Substitutions in a minibinder against a Basidiobolus hydrophobin

The target is a hydrophobin, a small surface-active fungal protein, from Basidiobolus meristosporus CBS 931.73.

Target sequence: MRSFIAALSALLLATPLVQGGAITACINSNGVNCSERNCSVENCCNFQPDIKNNMASVRVNNRAGCHIFELSDCKGRAWAVEYTGKFVNLPAWLKNNNASLQCHGA

Starting binder, 73 residues: QYELSKEEKKALRKYKRKFKKALKKKGKILVKIEIDDGSWYVEFKDKDEKDGSDAVFLDDEKEVKALLEELKQ

The predicted pose of the binder on its target:
Amino acid sequence: MRSFIAALSALLLATPLVQGGAITACINSNGVNCSERNCSVENCCNFQPDIKNNMASVRVNNRAGCHIFELSDCKGRAWAVEYTGKFVNLPAWLKNNNASLQCHGA
Amino acid sequence: QYELSKEEKKALRKYKRKFKKALKKKGKILVKIEIDDGSWYVEFKDKDEKDGSDAVFLDDEKEVKALLEELKQ
Repeated sequence: MRSFIAALSALLLATPLVQGGAITACINSNGVNCSERNCSVENCCNFQPDIKNNMASVRVNNRAGCHIFELSDCKGRAWAVEYTGKFVNLPAWLKNNNASLQCHGA
Repeated sequence: QYELSKEEKKALRKYKRKFKKALKKKGKILVKIEIDDGSWYVEFKDKDEKDGSDAVFLDDEKEVKALLEELKQ
């Protein structure tokens, strides 16, 4: 005689996407096709495959600014970008040629 | 608690002058040059750039010289 109590619905709370990551990363220029990316202060954060070498514009949400790097692991040439509240286009040499991020503490 | 040595301060003043000169010929501005724990940081931008700056992290003076020569080309 077999008795199963399938008791526990794991309530998977789908955590909503939270606005206000370290940056809002955009695949297209002028703040188009965007998603938010988290990066703890002073950590090096590699881009996920959807934006790795595929980001053309950015809004920095971190007050102390960020560096966006050409290569993974915060290597290569970088772009220092400040907190302005606006989307800014990456320079030509960095558009679609970017792999990591480091944001700074106040 | 890193304090720059007398040698590092002298090198920083030398390269600050050299970078400013090389960048000016290219219509660029030196934003910042620093030494932190033996490593160098050089930041520069076009004079009309409003959204950010080029930044290079360098391991030693040899790499600093190489960057300077690249910027002169």

The target site comprises strand residues His67, Phe69 and Ala78 to Val81, loop residues Arg77 and Val88, and helical Trp93. The binder's third strand lies along it, with Ser53 and Ala55 making backbone hydrogen bonds to target Ala80 and Ala78. All structures and effects described here are computed, and none is measured. Substitutions always refer to the binder, and the starting design serves as the first lead.

The first mutant is p.Asp51Trp + p.Ser53Tyr. Loop residue Asp51 rests on target Val88, and Ser53 pairs with target Ala80. Judged against the current lead, it confers diminished predicted binding. Trp51 spreads over target Trp79, Thr84, Lys86 and Val88, Tyr53 keeps its pairing, and both hydrogen-bond to target Glu82. These added contacts do not explain the loss.

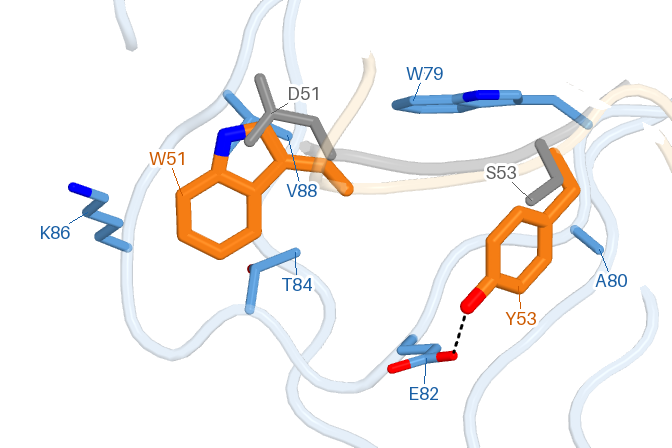
p.Asp51Trp + p.Ser53Tyr near target Trp79, Glu82 and Val88, with old side chains gray, new ones orange and target residues blue. Here and below, any dashes link polar atoms that lie close in one sampled model; only those that persist from model to model count as bonds in the text.

In p.Gly52Lys + p.Ser53Met, the same serine changes along with a loop glycine that grazes target Trp79 and Ala80. The mutant is predicted to bind far more loosely. No reliable pose emerges, possibly because the loop needs glycine's small size or backbone freedom.

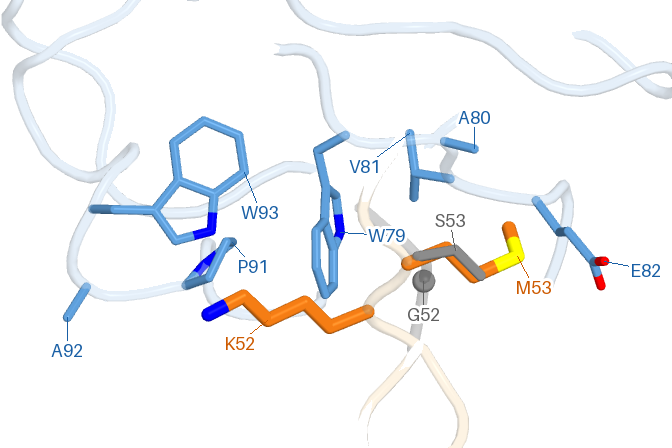
p.Gly52Lys + p.Ser53Met overlaid on the lead's pose, near target Trp79 and Ala80.

Next comes p.Glu43Met + p.Phe44Ile + p.Ala55Gly. On the binder's second strand, Glu43 and Phe44 brush target Ala80 and Arg77 respectively, while Ala55 both pairs with and nestles against target Ala78. The combination is predicted to be highly detrimental, leaving the placement uncertain. Glycine may loosen the pairing strand, though its effect is not isolated.

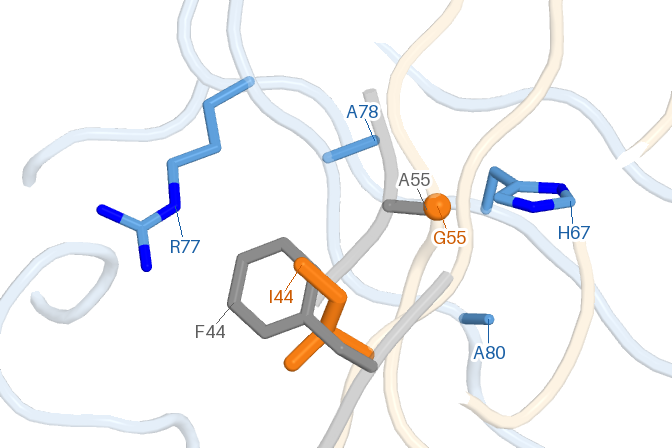
p.Phe44Ile + p.Ala55Gly overlaid on the lead's pose, near target Arg77 and Ala78.

In p.Lys16Arg + p.Asp54Glu, helical Lys16 has no lasting target contact, whereas Asp54 forms a salt bridge with target Arg77 and both touches and hydrogen-bonds to target Trp93. The pair confers improved predicted binding and becomes the current lead. Glu54 gives up the hydrogen bond but keeps the salt bridge and lies against target Arg77, Trp79 and Trp93. Its extra methylene plausibly adds packing while preserving charge, although a contribution from Arg16, still without steady contact, cannot be excluded.

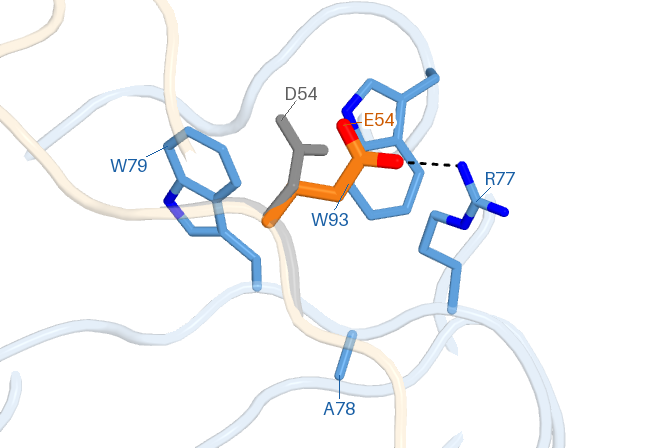
p.Asp54Glu with target Arg77, Trp79 and Trp93.

The mutant p.Glu43Phe + p.Glu49Lys + p.Gly52Asn alters Glu49, a loop residue resting on target Trp79, and two residues that only skim the site. It is expected to bind much more loosely than the current lead. With no dependable pose, charge reversal, added bulk and loss of glycine all remain possible causes.

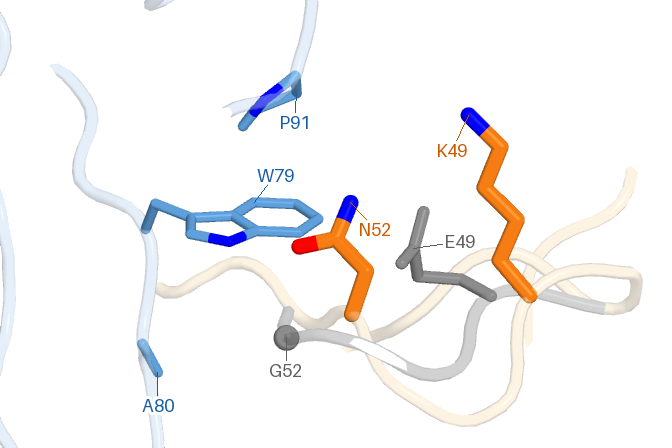
p.Glu49Lys + p.Gly52Asn overlaid on the lead's pose, near target Trp79 and Ala80.

In p.Glu49Lys + p.Glu54Arg + p.Phe57Met, both glutamates touching target Trp79 change, as does Phe57, which sits on target His67 and Phe69. The set is predicted to be severely detrimental, and no convincing complex forms. Arginine at 54 would face target Arg77, probably exchanging attraction for repulsion.

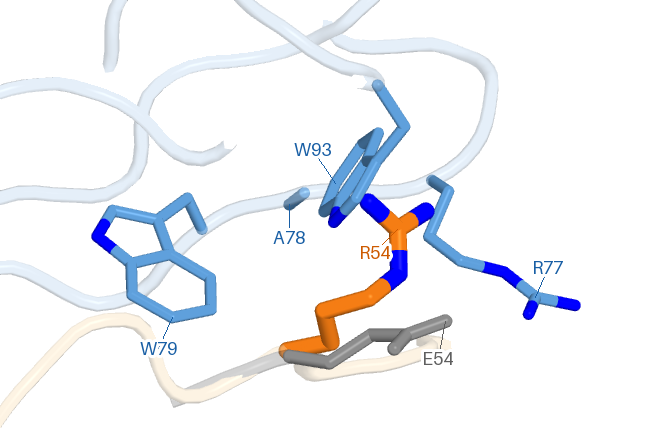
p.Glu54Arg overlaid on the lead's pose, near target Arg77 and Trp93.

The mutant p.Phe44Leu + p.Glu49Val + p.Glu54Ile places aliphatic side chains at positions touching target Arg77 and Trp79. It confers greatly diminished predicted binding, without a trustworthy pose. Isoleucine cannot form a salt bridge, which may account for part of the loss.

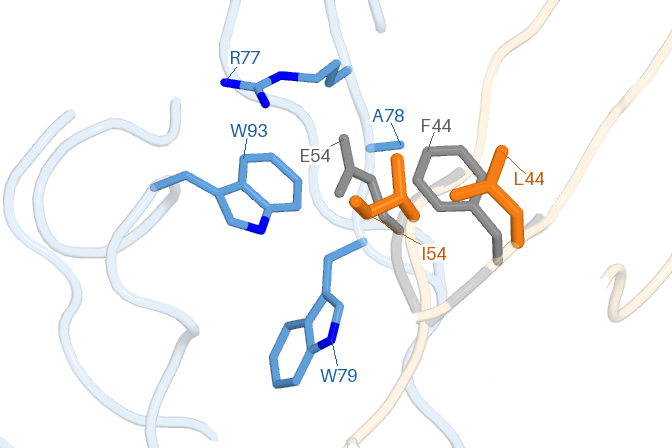
p.Phe44Leu + p.Glu54Ile near target Arg77, Trp79 and Trp93.

In p.Glu3Ile + p.Ser5Thr + p.Val56His, the first two residues lie in a loop without steady target contact, and Val56 leans on target Arg77 from the third strand. This mutant is predicted to bind more tightly and becomes the current lead. His56 also meets target Arg77, and its flat ring may suit the guanidinium group, while Ile3 and Thr5 make no lasting contact. However, binder Glu54 leaves target Trp79, and binder Glu70 loses a salt bridge to target Arg77, so the contacts do not readily explain the gain.

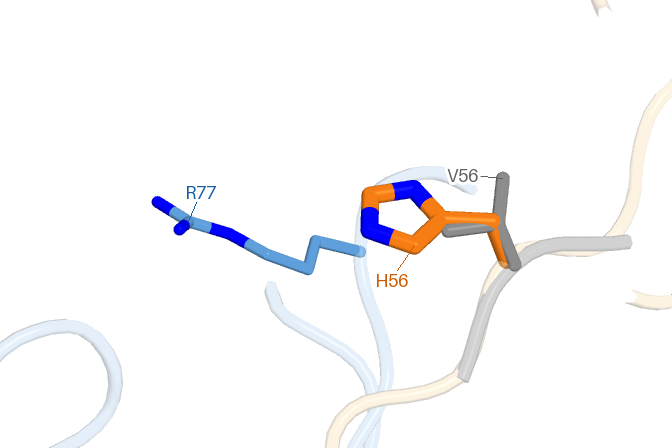
p.Val56His with target Arg77.

Next, p.Asp51Met + p.His56Leu changes residues lying on target Val88 and Arg77. Applied to this binder, it is predicted to be detrimental. Both replacements keep the same partners, so the cause is unclear, though leucine may suit arginine less well than histidine does.

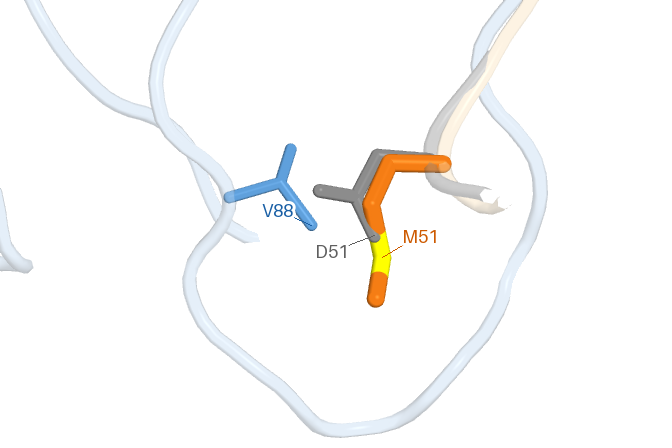
p.Asp51Met with target Val88.

In p.Ile35Val + p.Asp51Tyr, first-strand Ile35 has no steady target contact, and Asp51 touches target Val88. The pair confers essentially no change in predicted binding, and the current lead stays. Val35 remains out of contact and Tyr51 still meets target Val88, suggesting that position 51 need not be acidic.

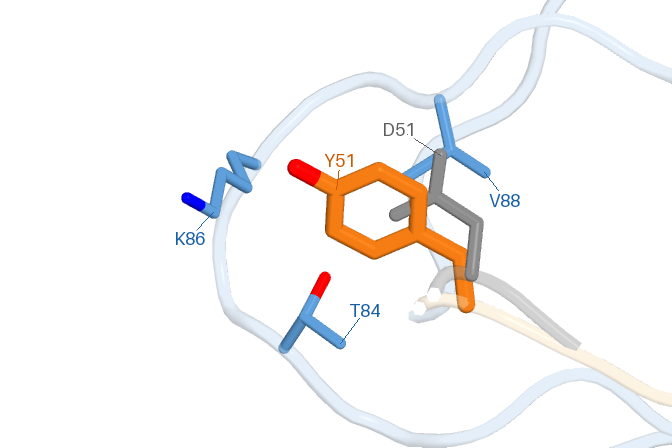
p.Asp51Tyr near target Thr84, Lys86 and Val88.

The mutant p.Gly52Ser + p.Glu54Asp alters the glycine beside target Trp79 and the glutamate touching target Arg77 and Trp93. It is modelled as binding far more loosely. Ser52 hydrogen-bonds to and presses on target Trp79, while Asp54 keeps only the salt bridge. The binder shifts: Glu49 leaves target Trp79, Asp51 moves from target Val88 to Glu82 and Thr84, and Phe57 gains a backbone bond to target Gly76. The new bonds apparently fail to compensate for the displaced packing.

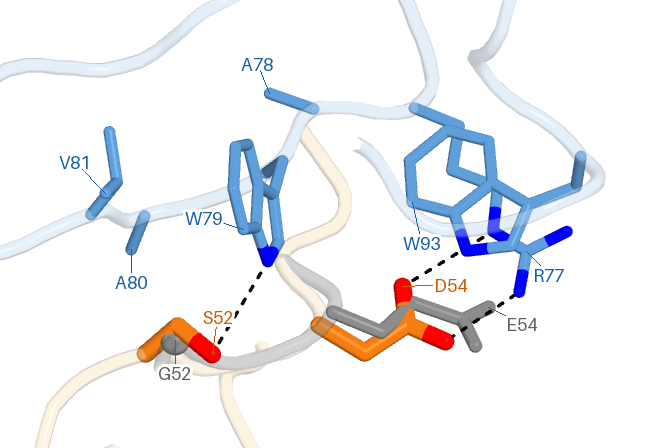
p.Gly52Ser + p.Glu54Asp near target Arg77, Trp79 and Trp93.

In p.Glu54Ser + p.Phe57Met, the residues replaced are the partner of target Arg77 and the ring on target His67 and Phe69. The change is predicted to be strongly detrimental, with no settled pose. Losing charge and aromatic packing together probably weakens separate parts of the interface.

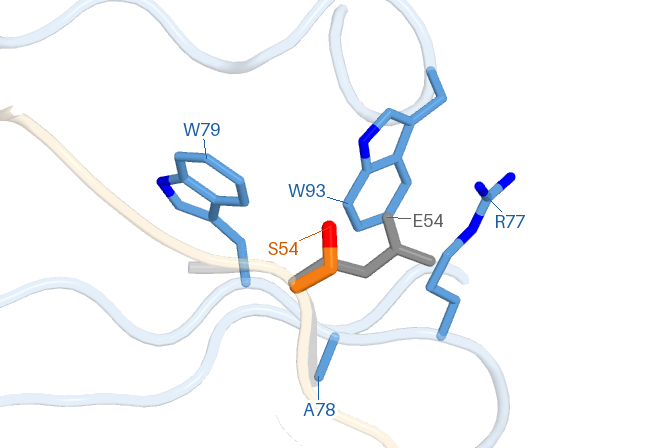
p.Glu54Ser overlaid on the lead's pose, near target Arg77 and Trp93.

The mutant p.Tyr41Met + p.Glu54Gly + p.His56Lys changes second-strand Tyr41, which touches and hydrogen-bonds to target His67, and two residues against target Arg77. It confers sharply diminished predicted binding and cannot be placed reliably. Methionine lacks tyrosine's hydroxyl, and the other substitutions leave a positive charge near arginine with no balancing acid at 54; either could contribute.

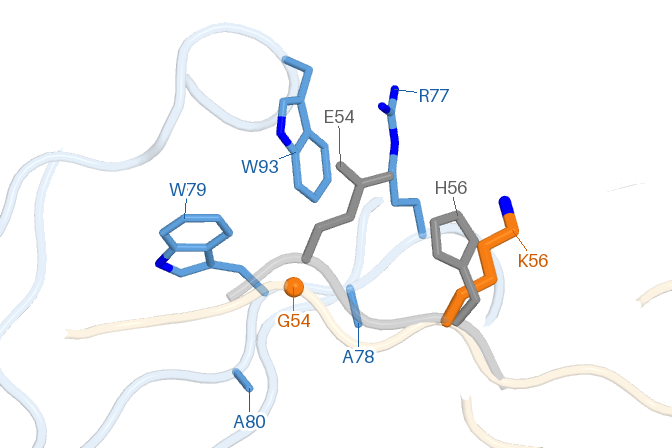
p.Glu54Gly + p.His56Lys overlaid on the lead's pose, near target Arg77 and Trp93.

In p.Gly52Met + p.Ser53Tyr, the residues beside target Trp79 and Ala80 both grow. The mutant is expected to bind much more loosely, and its pose is unresolved. Tyr53 allowed a pose earlier, which casts suspicion on Met52, although the other residues differ between those mutants.

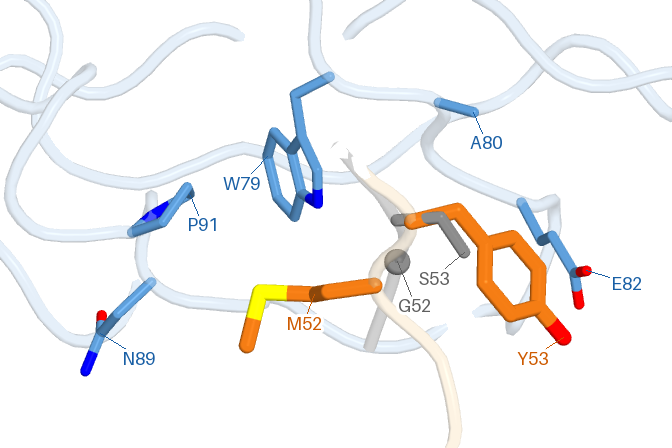
p.Gly52Met + p.Ser53Tyr near target Trp79, Ala80 and Glu82.

Next, p.Glu43Asp + p.Phe57Pro changes a light contact with target Ala80 and the packing on target His67 and Phe69. It is predicted to be very detrimental, yielding no credible arrangement. Proline removes the aromatic ring and probably distorts the strand.

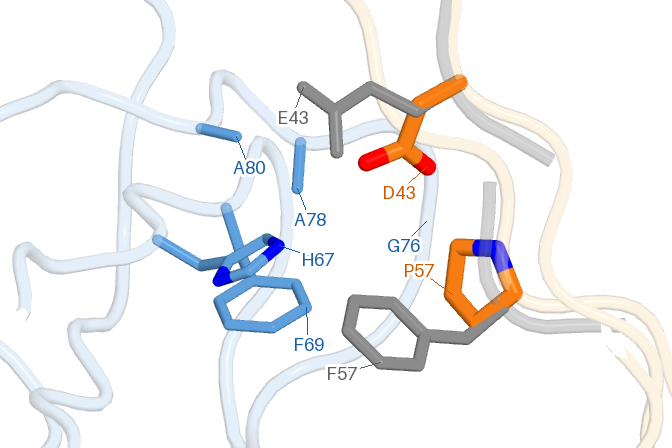
p.Glu43Asp + p.Phe57Pro near target His67, Phe69 and Ala80.

In p.Glu43Ile + p.Gly52Phe, both original residues lightly touch target Ala80, and the glycine also borders target Trp79. The pair confers much poorer predicted binding, with no well-defined pose. Phenylalanine may crowd the loop, but since even serine at 52 accompanies a large loss, backbone geometry may matter too.

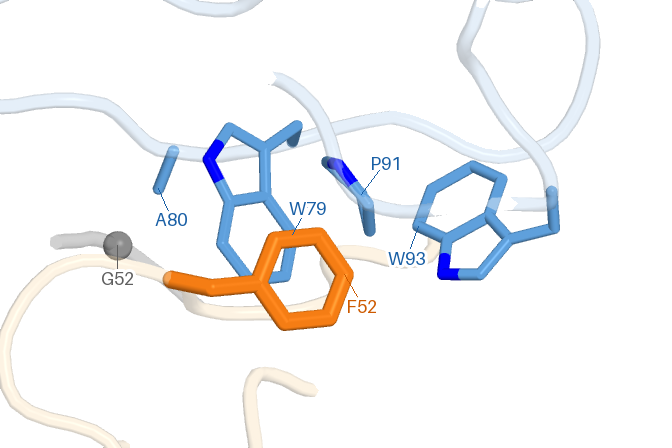
p.Gly52Phe overlaid on the lead's pose, near target Trp79 and Ala80.

The mutant p.Glu49Asn + p.Asp51Ile + p.Phe57Ile alters residues resting on target Trp79, Val88, and His67 with Phe69, respectively. It is predicted to bind more loosely. The pose moves, and Ile51 reaches target Trp79 as well as Val88, adding a backbone bond to target Glu82. Asn49 loses steady contact and Ile57 retains only target Phe69, losses that may outweigh those additions.

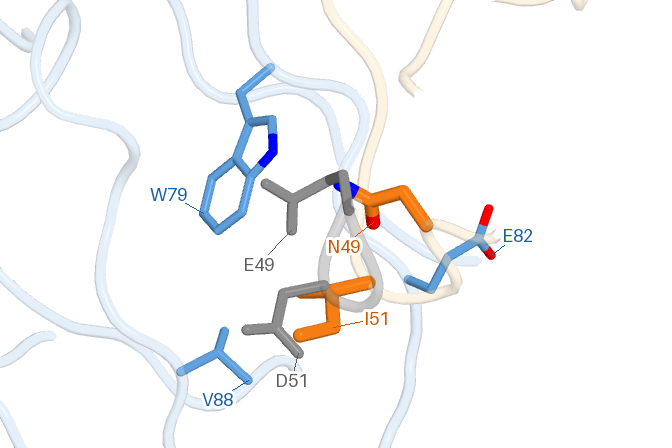
p.Glu49Asn + p.Asp51Ile near target Trp79, Glu82 and Val88.

The best design overall carries p.Glu3Ile + p.Ser5Thr + p.Lys16Arg + p.Asp54Glu + p.Val56His. Its modelled interface is confident, and its predicted binding is far better than that of the starting design.

Final sequence: QYILTKEEKKALRKYRRKFKKALKKKGKILVKIEIDDGSWYVEFKDKDEKDGSEAHFLDDEKEVKALLEELKQ

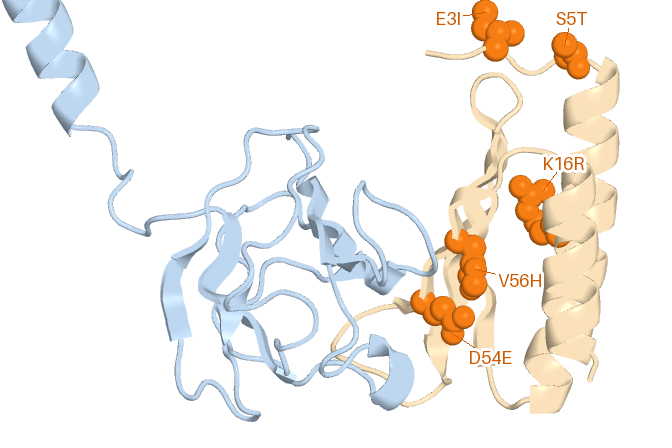
The final complex, with the target pale blue, the binder pale orange and side chains that differ from the start as orange spheres.

For this target, the predictions favor a binder strand that pairs through Ser53 and Ala55 with target Ala80 and Ala78. They favor glutamate at 54, supplying charge for target Arg77 and length to pack there and on target Trp93, with histidine at 56 beside the same arginine. The aromatic residues Tyr41 and Phe57 cover target His67, with Phe57 extending to target Phe69. In the binder's loop, the preferred residues are Glu49 against target Trp79 and glycine at 52, while position 51 accepts aspartate or tyrosine against target Val88.

The predictions argue against replacing binder Gly52 or Glu43, shortening or neutralizing Glu54, placing positive charge opposite target Arg77, and putting glycine or proline in the pairing strand. Extra contacts around position 51 bring no predicted gain in these mutants. Because every mutant combines substitutions, each single-position preference remains an inference.